The target is a SnoaL-like domain-containing protein from Rachicladosporium.

Target sequence: MPTAQAFVHDGNWDGETDGNQAMKFMGNYTRNYVDNRDFMKADAKIFDKWHTKDFVFQKSDGTRTSGADDTTKALQEVYAIFSGGHKHRPTSLACWEEKDGSITMFGHAKVYVGFEGHDKTITDDDGDKWNAVMEGGFRFWYVKDGSGVDGIKIKETRIYADPMPAIGYALKNGILSPKDLGLA

Starting minibinder sequence: HRDFEDDDELVDEAISEVVRDAEAYERAYRRAWRSLYRGSDDADEDIADLRRAFRRFRRSFQDLFQLLRRLN

The two are predicted to dock like this:
């Protein structure tokens, strides 16, 4: 069943991804909620625009949160160290509708991160400069919801980042100490 | 040769491999993070294990992508 309707895409968001409901949604979500740090506003109306009320977020260590307050806090914690910002650039994406009308998505991305006050030597394909780049996998589940952006909402997100390029940079440059890792 | 039920089984198996590798990655992540925090003598080995688990997860994930591309 997934094989008959899978949408498969290589590379960044573009006109091809705009033609698929979940891909268009995720492109907008990535740009307008994640990369612009809308979760820093801690506003339930902003959260509910994108997510179901019972939304589940799973971090790379397997820990989970549910709902707006706990998930917003978890997102703030995940990205807090990146004082110079972050940008997600997809490299591979696939999604399909399930029999029940829900949508499953798998993706892989580069995650560019910045640290204020440190020289940036990595240039992305937009010409923006960064201190480190990680790779990460992600899984998304969506439900149809007429009140959601593009008629859907995210029900669950799981992330699987390789943190060591960013954490290694931060340790080398005195941005973090090993003790700081235990407080995260 | 193949029908859609056989393709669904292949995709389900590929998804199962991604899930197994994701779970192994989650365990390796927790172990590496703890070793770093504690300054354990095992920290270098646990970091290397985390990076291997991530690469295995990436490979099973790419296998799923290649399968989906071939079947579409």

All structures and binding effects described here are computed predictions, and none comes from an experiment.

What does p.Asn72Ser do at the binder's C-terminus, where asparagine hydrogen-bonds to the backbone of target Ala6?

Prediction: Computed binding is about unchanged, so the starting design remains the incumbent, the best so far. Ser72 uses its own backbone to bond with target Gln5, apparently an even trade.

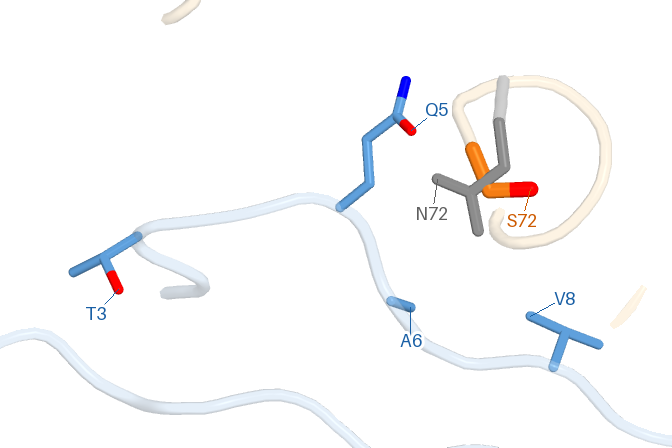
The p.Asn72Ser swap, with the old side chain in gray, the new one in orange, and target Thr3, Gln5, Ala6 and Val8 in blue. Only one of the repeated predictions is pictured each time, with dashes for its possible hydrogen bonds; the text goes by what most predictions agree on, which may be fewer bonds.

In the binder's second helix, Phe65 rests against target Ser92, Leu93, Ala94 and Phe106. How does p.Phe65Trp fare?

Prediction: It comes out level, and Phe65 stays. Tryptophan reaches target Val8, His9 and Asp10 and hydrogen-bonds to the backbones of His9 and Leu93. It also leaves Ala94 and Phe106, while binder Arg69 loses its salt bridge to target Asp10, so gains and losses may cancel.

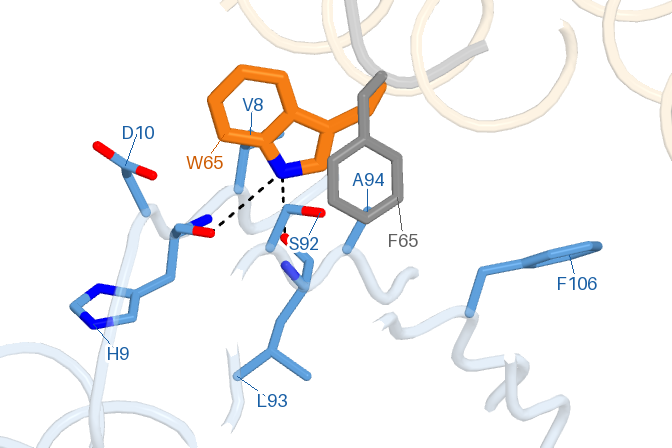
The p.Phe65Trp swap among target Val8 to Asp10, Ser92 to Ala94, and Phe106.

Gly39, in the loop between the binder's helices, has no lasting contact with the target. What follows from p.Gly39Leu?

Prediction: Computed binding goes up, and this design becomes the incumbent. Leu39 meets target Pro178, and binder Asn72 gains a hydrogen bond to the backbone of target Thr3. Leucine probably helps by covering the nonpolar proline ring, which glycine has no side chain to reach.

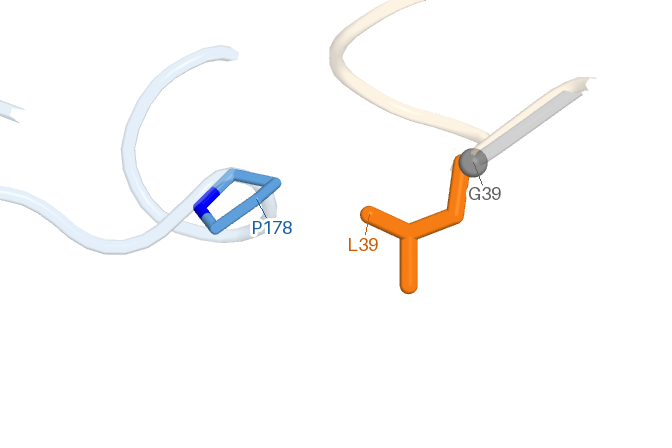
The p.Gly39Leu swap beside target Pro178.

On the binder's first helix, Asp12 has no regular target partner, while Glu26 hydrogen-bonds to target Gln58. What comes of p.Asp12Arg + p.Glu26Ile?

Prediction: The design is more likely to bind, by the model, and both swaps carry forward. Ile26 gives up the hydrogen bond and lies against target Gly62, while Arg12 finds no steady partner. A nonpolar side chain may suit the backbone exposed at glycine, or shedding negative charge may help, but neither swap can be credited alone.

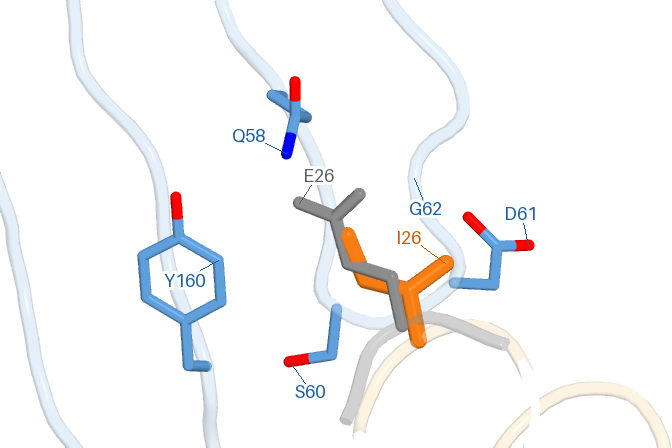
The p.Glu26Ile swap with target Gln58, Ser60, Asp61, Gly62 and Tyr160.

What happens with p.Phe54His, which replaces a second-helix ring lying against target Glu135, Gly136 and Asp162?

Prediction: This design comes out behind, so the incumbent stands. His54 keeps target Glu135 and Asp162 and bonds to the backbone of Tyr160, but loses Gly136. Contacts shift along the helix too: binder Arg58 moves its packing from target Glu135 to His108, and binder Phe65 leaves target Phe106. The hydrogen bond may not repay that rearrangement in these surroundings.

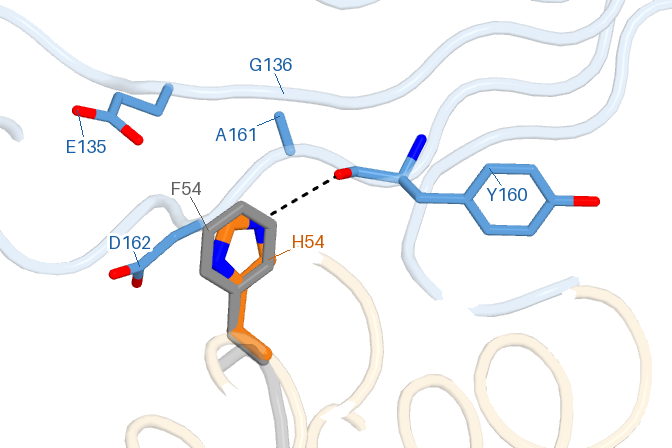
The p.Phe54His swap near target Glu135, Gly136 and Tyr160 to Asp162.

Binder Arg12 makes no consistent contact with the target. Does p.Arg12Leu change anything?

Prediction: By the score it is a tie, and Arg12 is kept. Leucine does touch target Met1, but chain ends are often mobile, which could make this contact worth little.

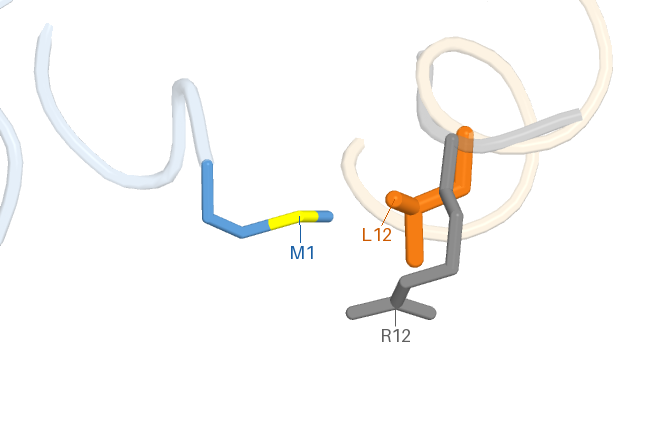
The p.Arg12Leu swap next to target Met1.

Ile15 in the binder's first helix contacts target Trp96 and Phe106, and Arg69 in its second forms a salt bridge with target Asp10. How does p.Ile15Trp + p.Arg69Met compare?

Prediction: Computed binding goes down sharply, and neither swap is kept. Trp15 adds target Met1, Pro2 and Arg139 to the old partners, while Met69 touches target Val8 and cannot form the salt bridge. Binder Phe4 and Asp8 lose their packing against target Ala4 and Met1, respectively. The bulky ring may displace the start of the helix, the lost charge pair may matter, or both.

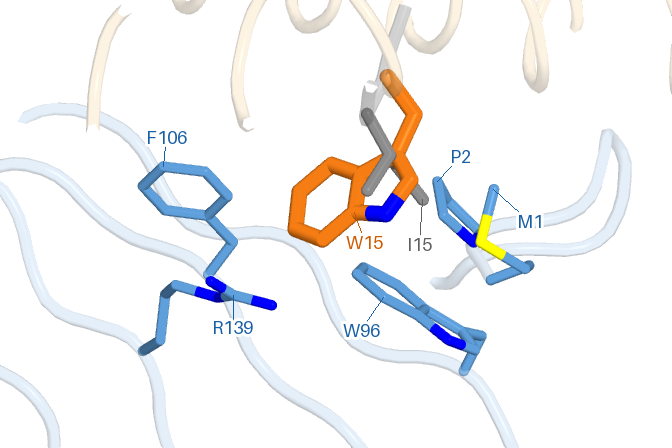
The p.Ile15Trp swap with target Met1, Pro2, Trp96, Phe106 and Arg139.

Binder Asp8, in the first helix, touches target Met1 and hydrogen-bonds to Thr3, while binder Leu64, in the second, leans on target Phe106. What is the effect of p.Asp8Met + p.Leu64Phe?

Prediction: The design is far inferior by the score and is dropped. Met8 touches target Pro2 without the hydrogen bond, and Phe64 spans target Trp96 and Phe106. Binder Val11, Ile15 and Leu68 lose contact with target Thr3, Phe106 and Trp96, respectively. The new ring may crowd its neighbors, though its effect cannot be separated from the loss of aspartate.

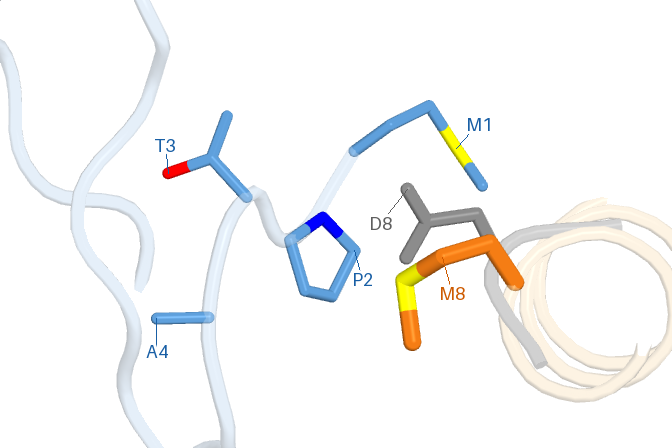
The p.Asp8Met swap alongside target Met1 to Ala4.

What about p.Leu39Met in the binder's loop, where leucine covers target Pro178?

Prediction: Computed binding holds steady, and Leu39 remains. Methionine touches the same proline, suggesting that either nonpolar side chain can do this job.

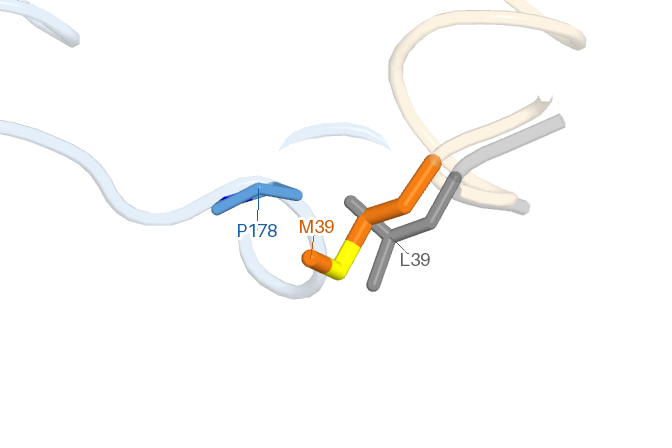
The p.Leu39Met swap beside target Pro178.

Phe61, in the binder's second helix, lies across target Phe106, Gly107, His108 and Gly137. Where does p.Phe61Met land?

Prediction: It comes out ahead and takes over as the incumbent. Met61 itself retains only target Gly107. Elsewhere, binder Val18, Ile26 and Arg58 gain packing against target Phe106, Tyr160 and His108, respectively, while some other contacts lapse. A flexible side chain may let the helices settle differently, but the contacts give no clear explanation.

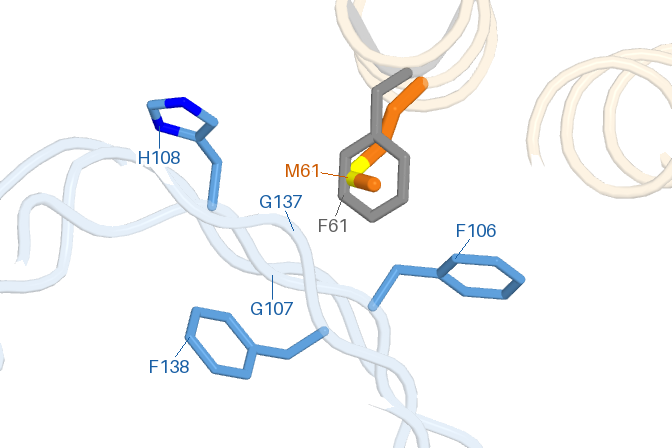
The p.Phe61Met swap facing target Phe106 to His108, Gly137 and Phe138.

Binder Phe54 contacts target Glu135, Gly136 and Asp162. One helical turn away, binder Arg58 touches target His108 and forms a salt bridge with Glu135. What does p.Phe54His + p.Arg58Met bring?

Prediction: The pair is superior by the score, and both swaps join the incumbent. His54 sits against target Glu135, Ala161 and Asp162 and hydrogen-bonds to the backbones of Tyr160 and Asp162. Met58 covers target His108, Gly136 and Gly137, with its backbone bonded to His108. Binder Tyr25 also gains a hydrogen bond to target Ser60.

Since p.Phe54His alone lowered computed binding, its value may depend on its neighbors, with Met58 perhaps covering the glycine that histidine vacates. However, Met58 is untested alone, and Met61 is also new since that earlier design.

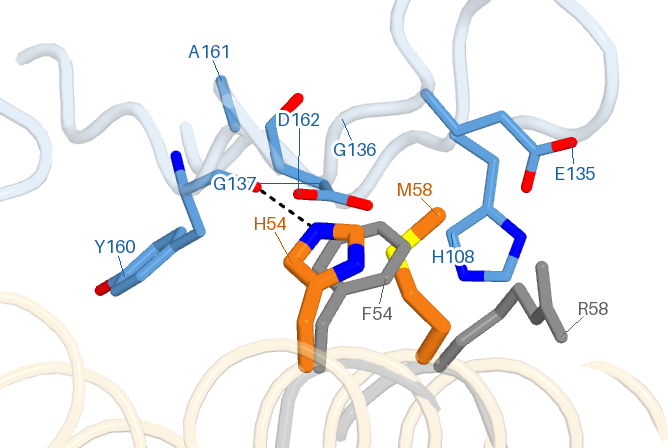
The p.Phe54His + p.Arg58Met swaps with target His108, Glu135 to Gly137, and Tyr160 to Asp162.

Binder Arg69 now touches target Val8 as well as pairing with Asp10. How does the model respond to p.Arg69Tyr?

Prediction: The design is about as likely to bind, by the model, and Arg69 stays. Tyrosine only grazes target Val8, so the salt bridge seems dispensable in this incumbent.

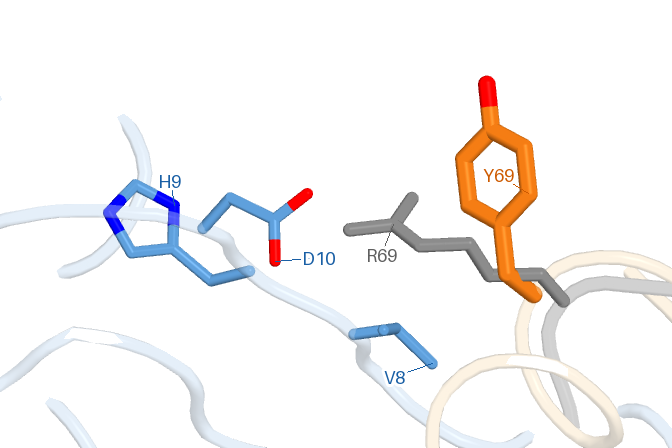
The p.Arg69Tyr swap near target Val8, His9 and Asp10.

Binder His54 bonds to the backbones of target Tyr160 and Asp162, and binder Arg69 engages target Val8 and Asp10. What results from p.His54Asn + p.Arg69Phe?

Prediction: The design falls far behind, leaving the incumbent in place. Asn54 merely brushes target Glu135 and makes neither hydrogen bond. Phe69 keeps target Val8 without the salt bridge, and binder Tyr25 lets go of target Ser60. Because tyrosine is tolerated at position 69, losing the histidine ring is the likelier cause, though this design does not isolate it.

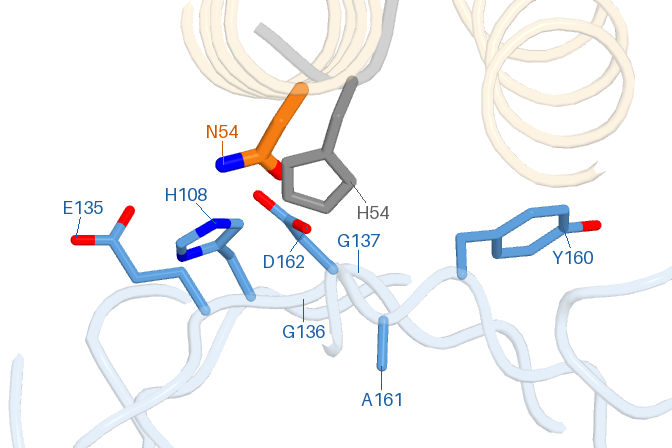
The p.His54Asn swap amid target His108, Glu135 to Gly137, and Tyr160 to Asp162.

In the current incumbent, Asn72 hydrogen-bonds to the backbone of target Ala6. What does p.Asn72Ser do in this setting?

Prediction: Computed binding again hardly moves, and Asn72 is retained. Serine has only a faint contact with target Ala6, which suggests that the terminal hydrogen bond contributes little.

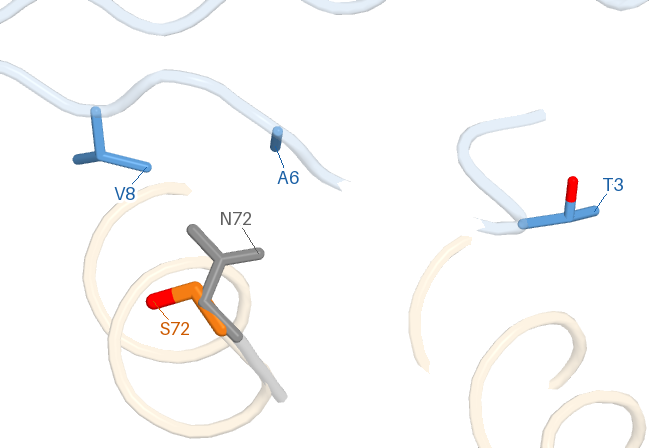
The p.Asn72Ser swap with target Thr3, Ala6 and Val8.

Late in the binder's second helix, Leu68 nestles against target Ala6 and Trp96. How does p.Leu68Met do?

Prediction: The score does not separate the designs, so Leu68 stays. Methionine keeps the same partners and probably supplies a similar nonpolar surface.

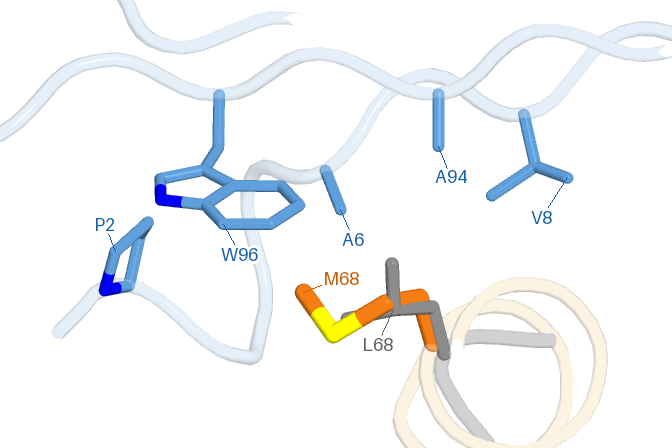
The p.Leu68Met swap among target Pro2, Ala6, Val8, Ala94 and Trp96.

Binder Leu64 adjoins target Phe106, while binder Arg69 contacts target Val8 and Asp10. What is the outcome of p.Leu64Arg + p.Arg69Tyr?

Prediction: This design is much less likely to bind, by the model, and is set aside. The binder cannot be placed reliably, so there are no new contacts to interpret. As p.Arg69Tyr alone is neutral on this incumbent, suspicion falls on Arg64, which would bring a charge against the nonpolar ring of target Phe106.

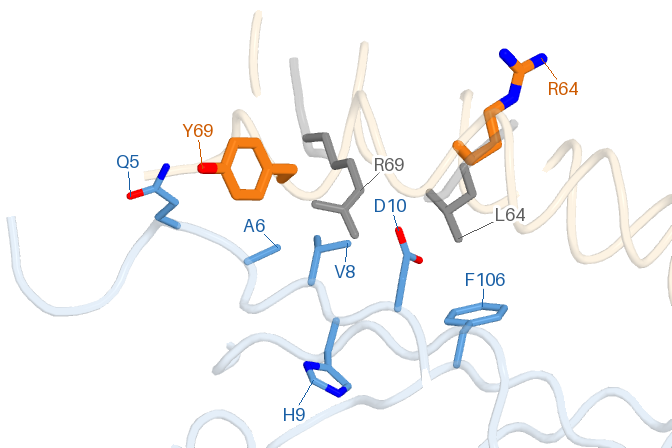
The p.Leu64Arg + p.Arg69Tyr swaps with target Gln5, Ala6, Val8 to Asp10, and Phe106.

The best design overall carries p.Asp12Arg + p.Glu26Ile + p.Gly39Leu + p.Phe54His + p.Arg58Met + p.Phe61Met. It comes out far ahead of the start in the prediction, and its interface is modelled with confidence.

Final sequence: HRDFEDDDELVREAISEVVRDAEAYIRAYRRAWRSLYRLSDDADEDIADLRRAHRRFMRSMQDLFQLLRRLN

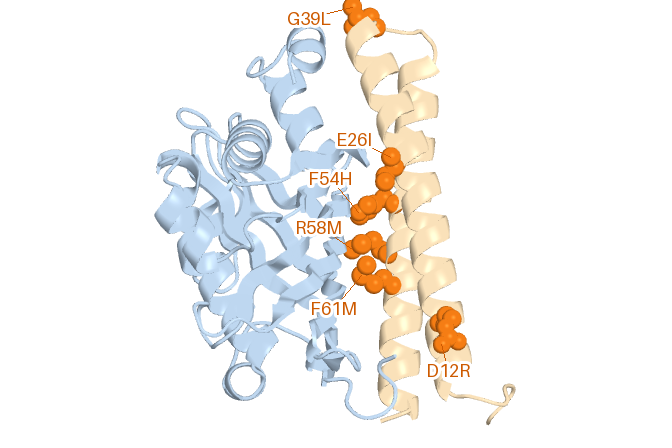
The whole final complex, with the target in pale blue, the binder in pale orange, and side chains that differ from the start as orange spheres.

On this target, the predictions favor nonpolar cover over the strands bearing Trp96 and Phe106, supplied by binder Ile15, Val18, Met61, Leu64, Phe65 and Leu68. Over target Gly107, His108, Gly136 and Gly137, they favor flexible methionines at binder positions 58 and 61. In that company, histidine suits position 54, where it can both pack and bond to the target backbone at Tyr160 and Asp162.

The favored design also has isoleucine at position 26 against target Gly62, introduced together with Arg12, and leucine at 39 against target Pro178, where methionine serves about equally. Binder Tyr25, Tyr29, Trp33 and Tyr37 form an aromatic ridge running from target Ser60 and Tyr160 to Leu181, and binder Arg51 pairs with target Asp162, although no swap tests these positions. Binder positions 12, 65, 68, 69 and 72 accept the single swaps tried with little change in computed binding.

The predictions argue against a charge at binder position 64, and against His54 while Arg58 and Phe61 remain. They also suggest caution with larger rings at 15 or 64, the loss of Asp8, and asparagine at 54, each seen only in a paired swap. Extra contacts alone do not assure better predicted binding, especially when neighboring residues lose theirs.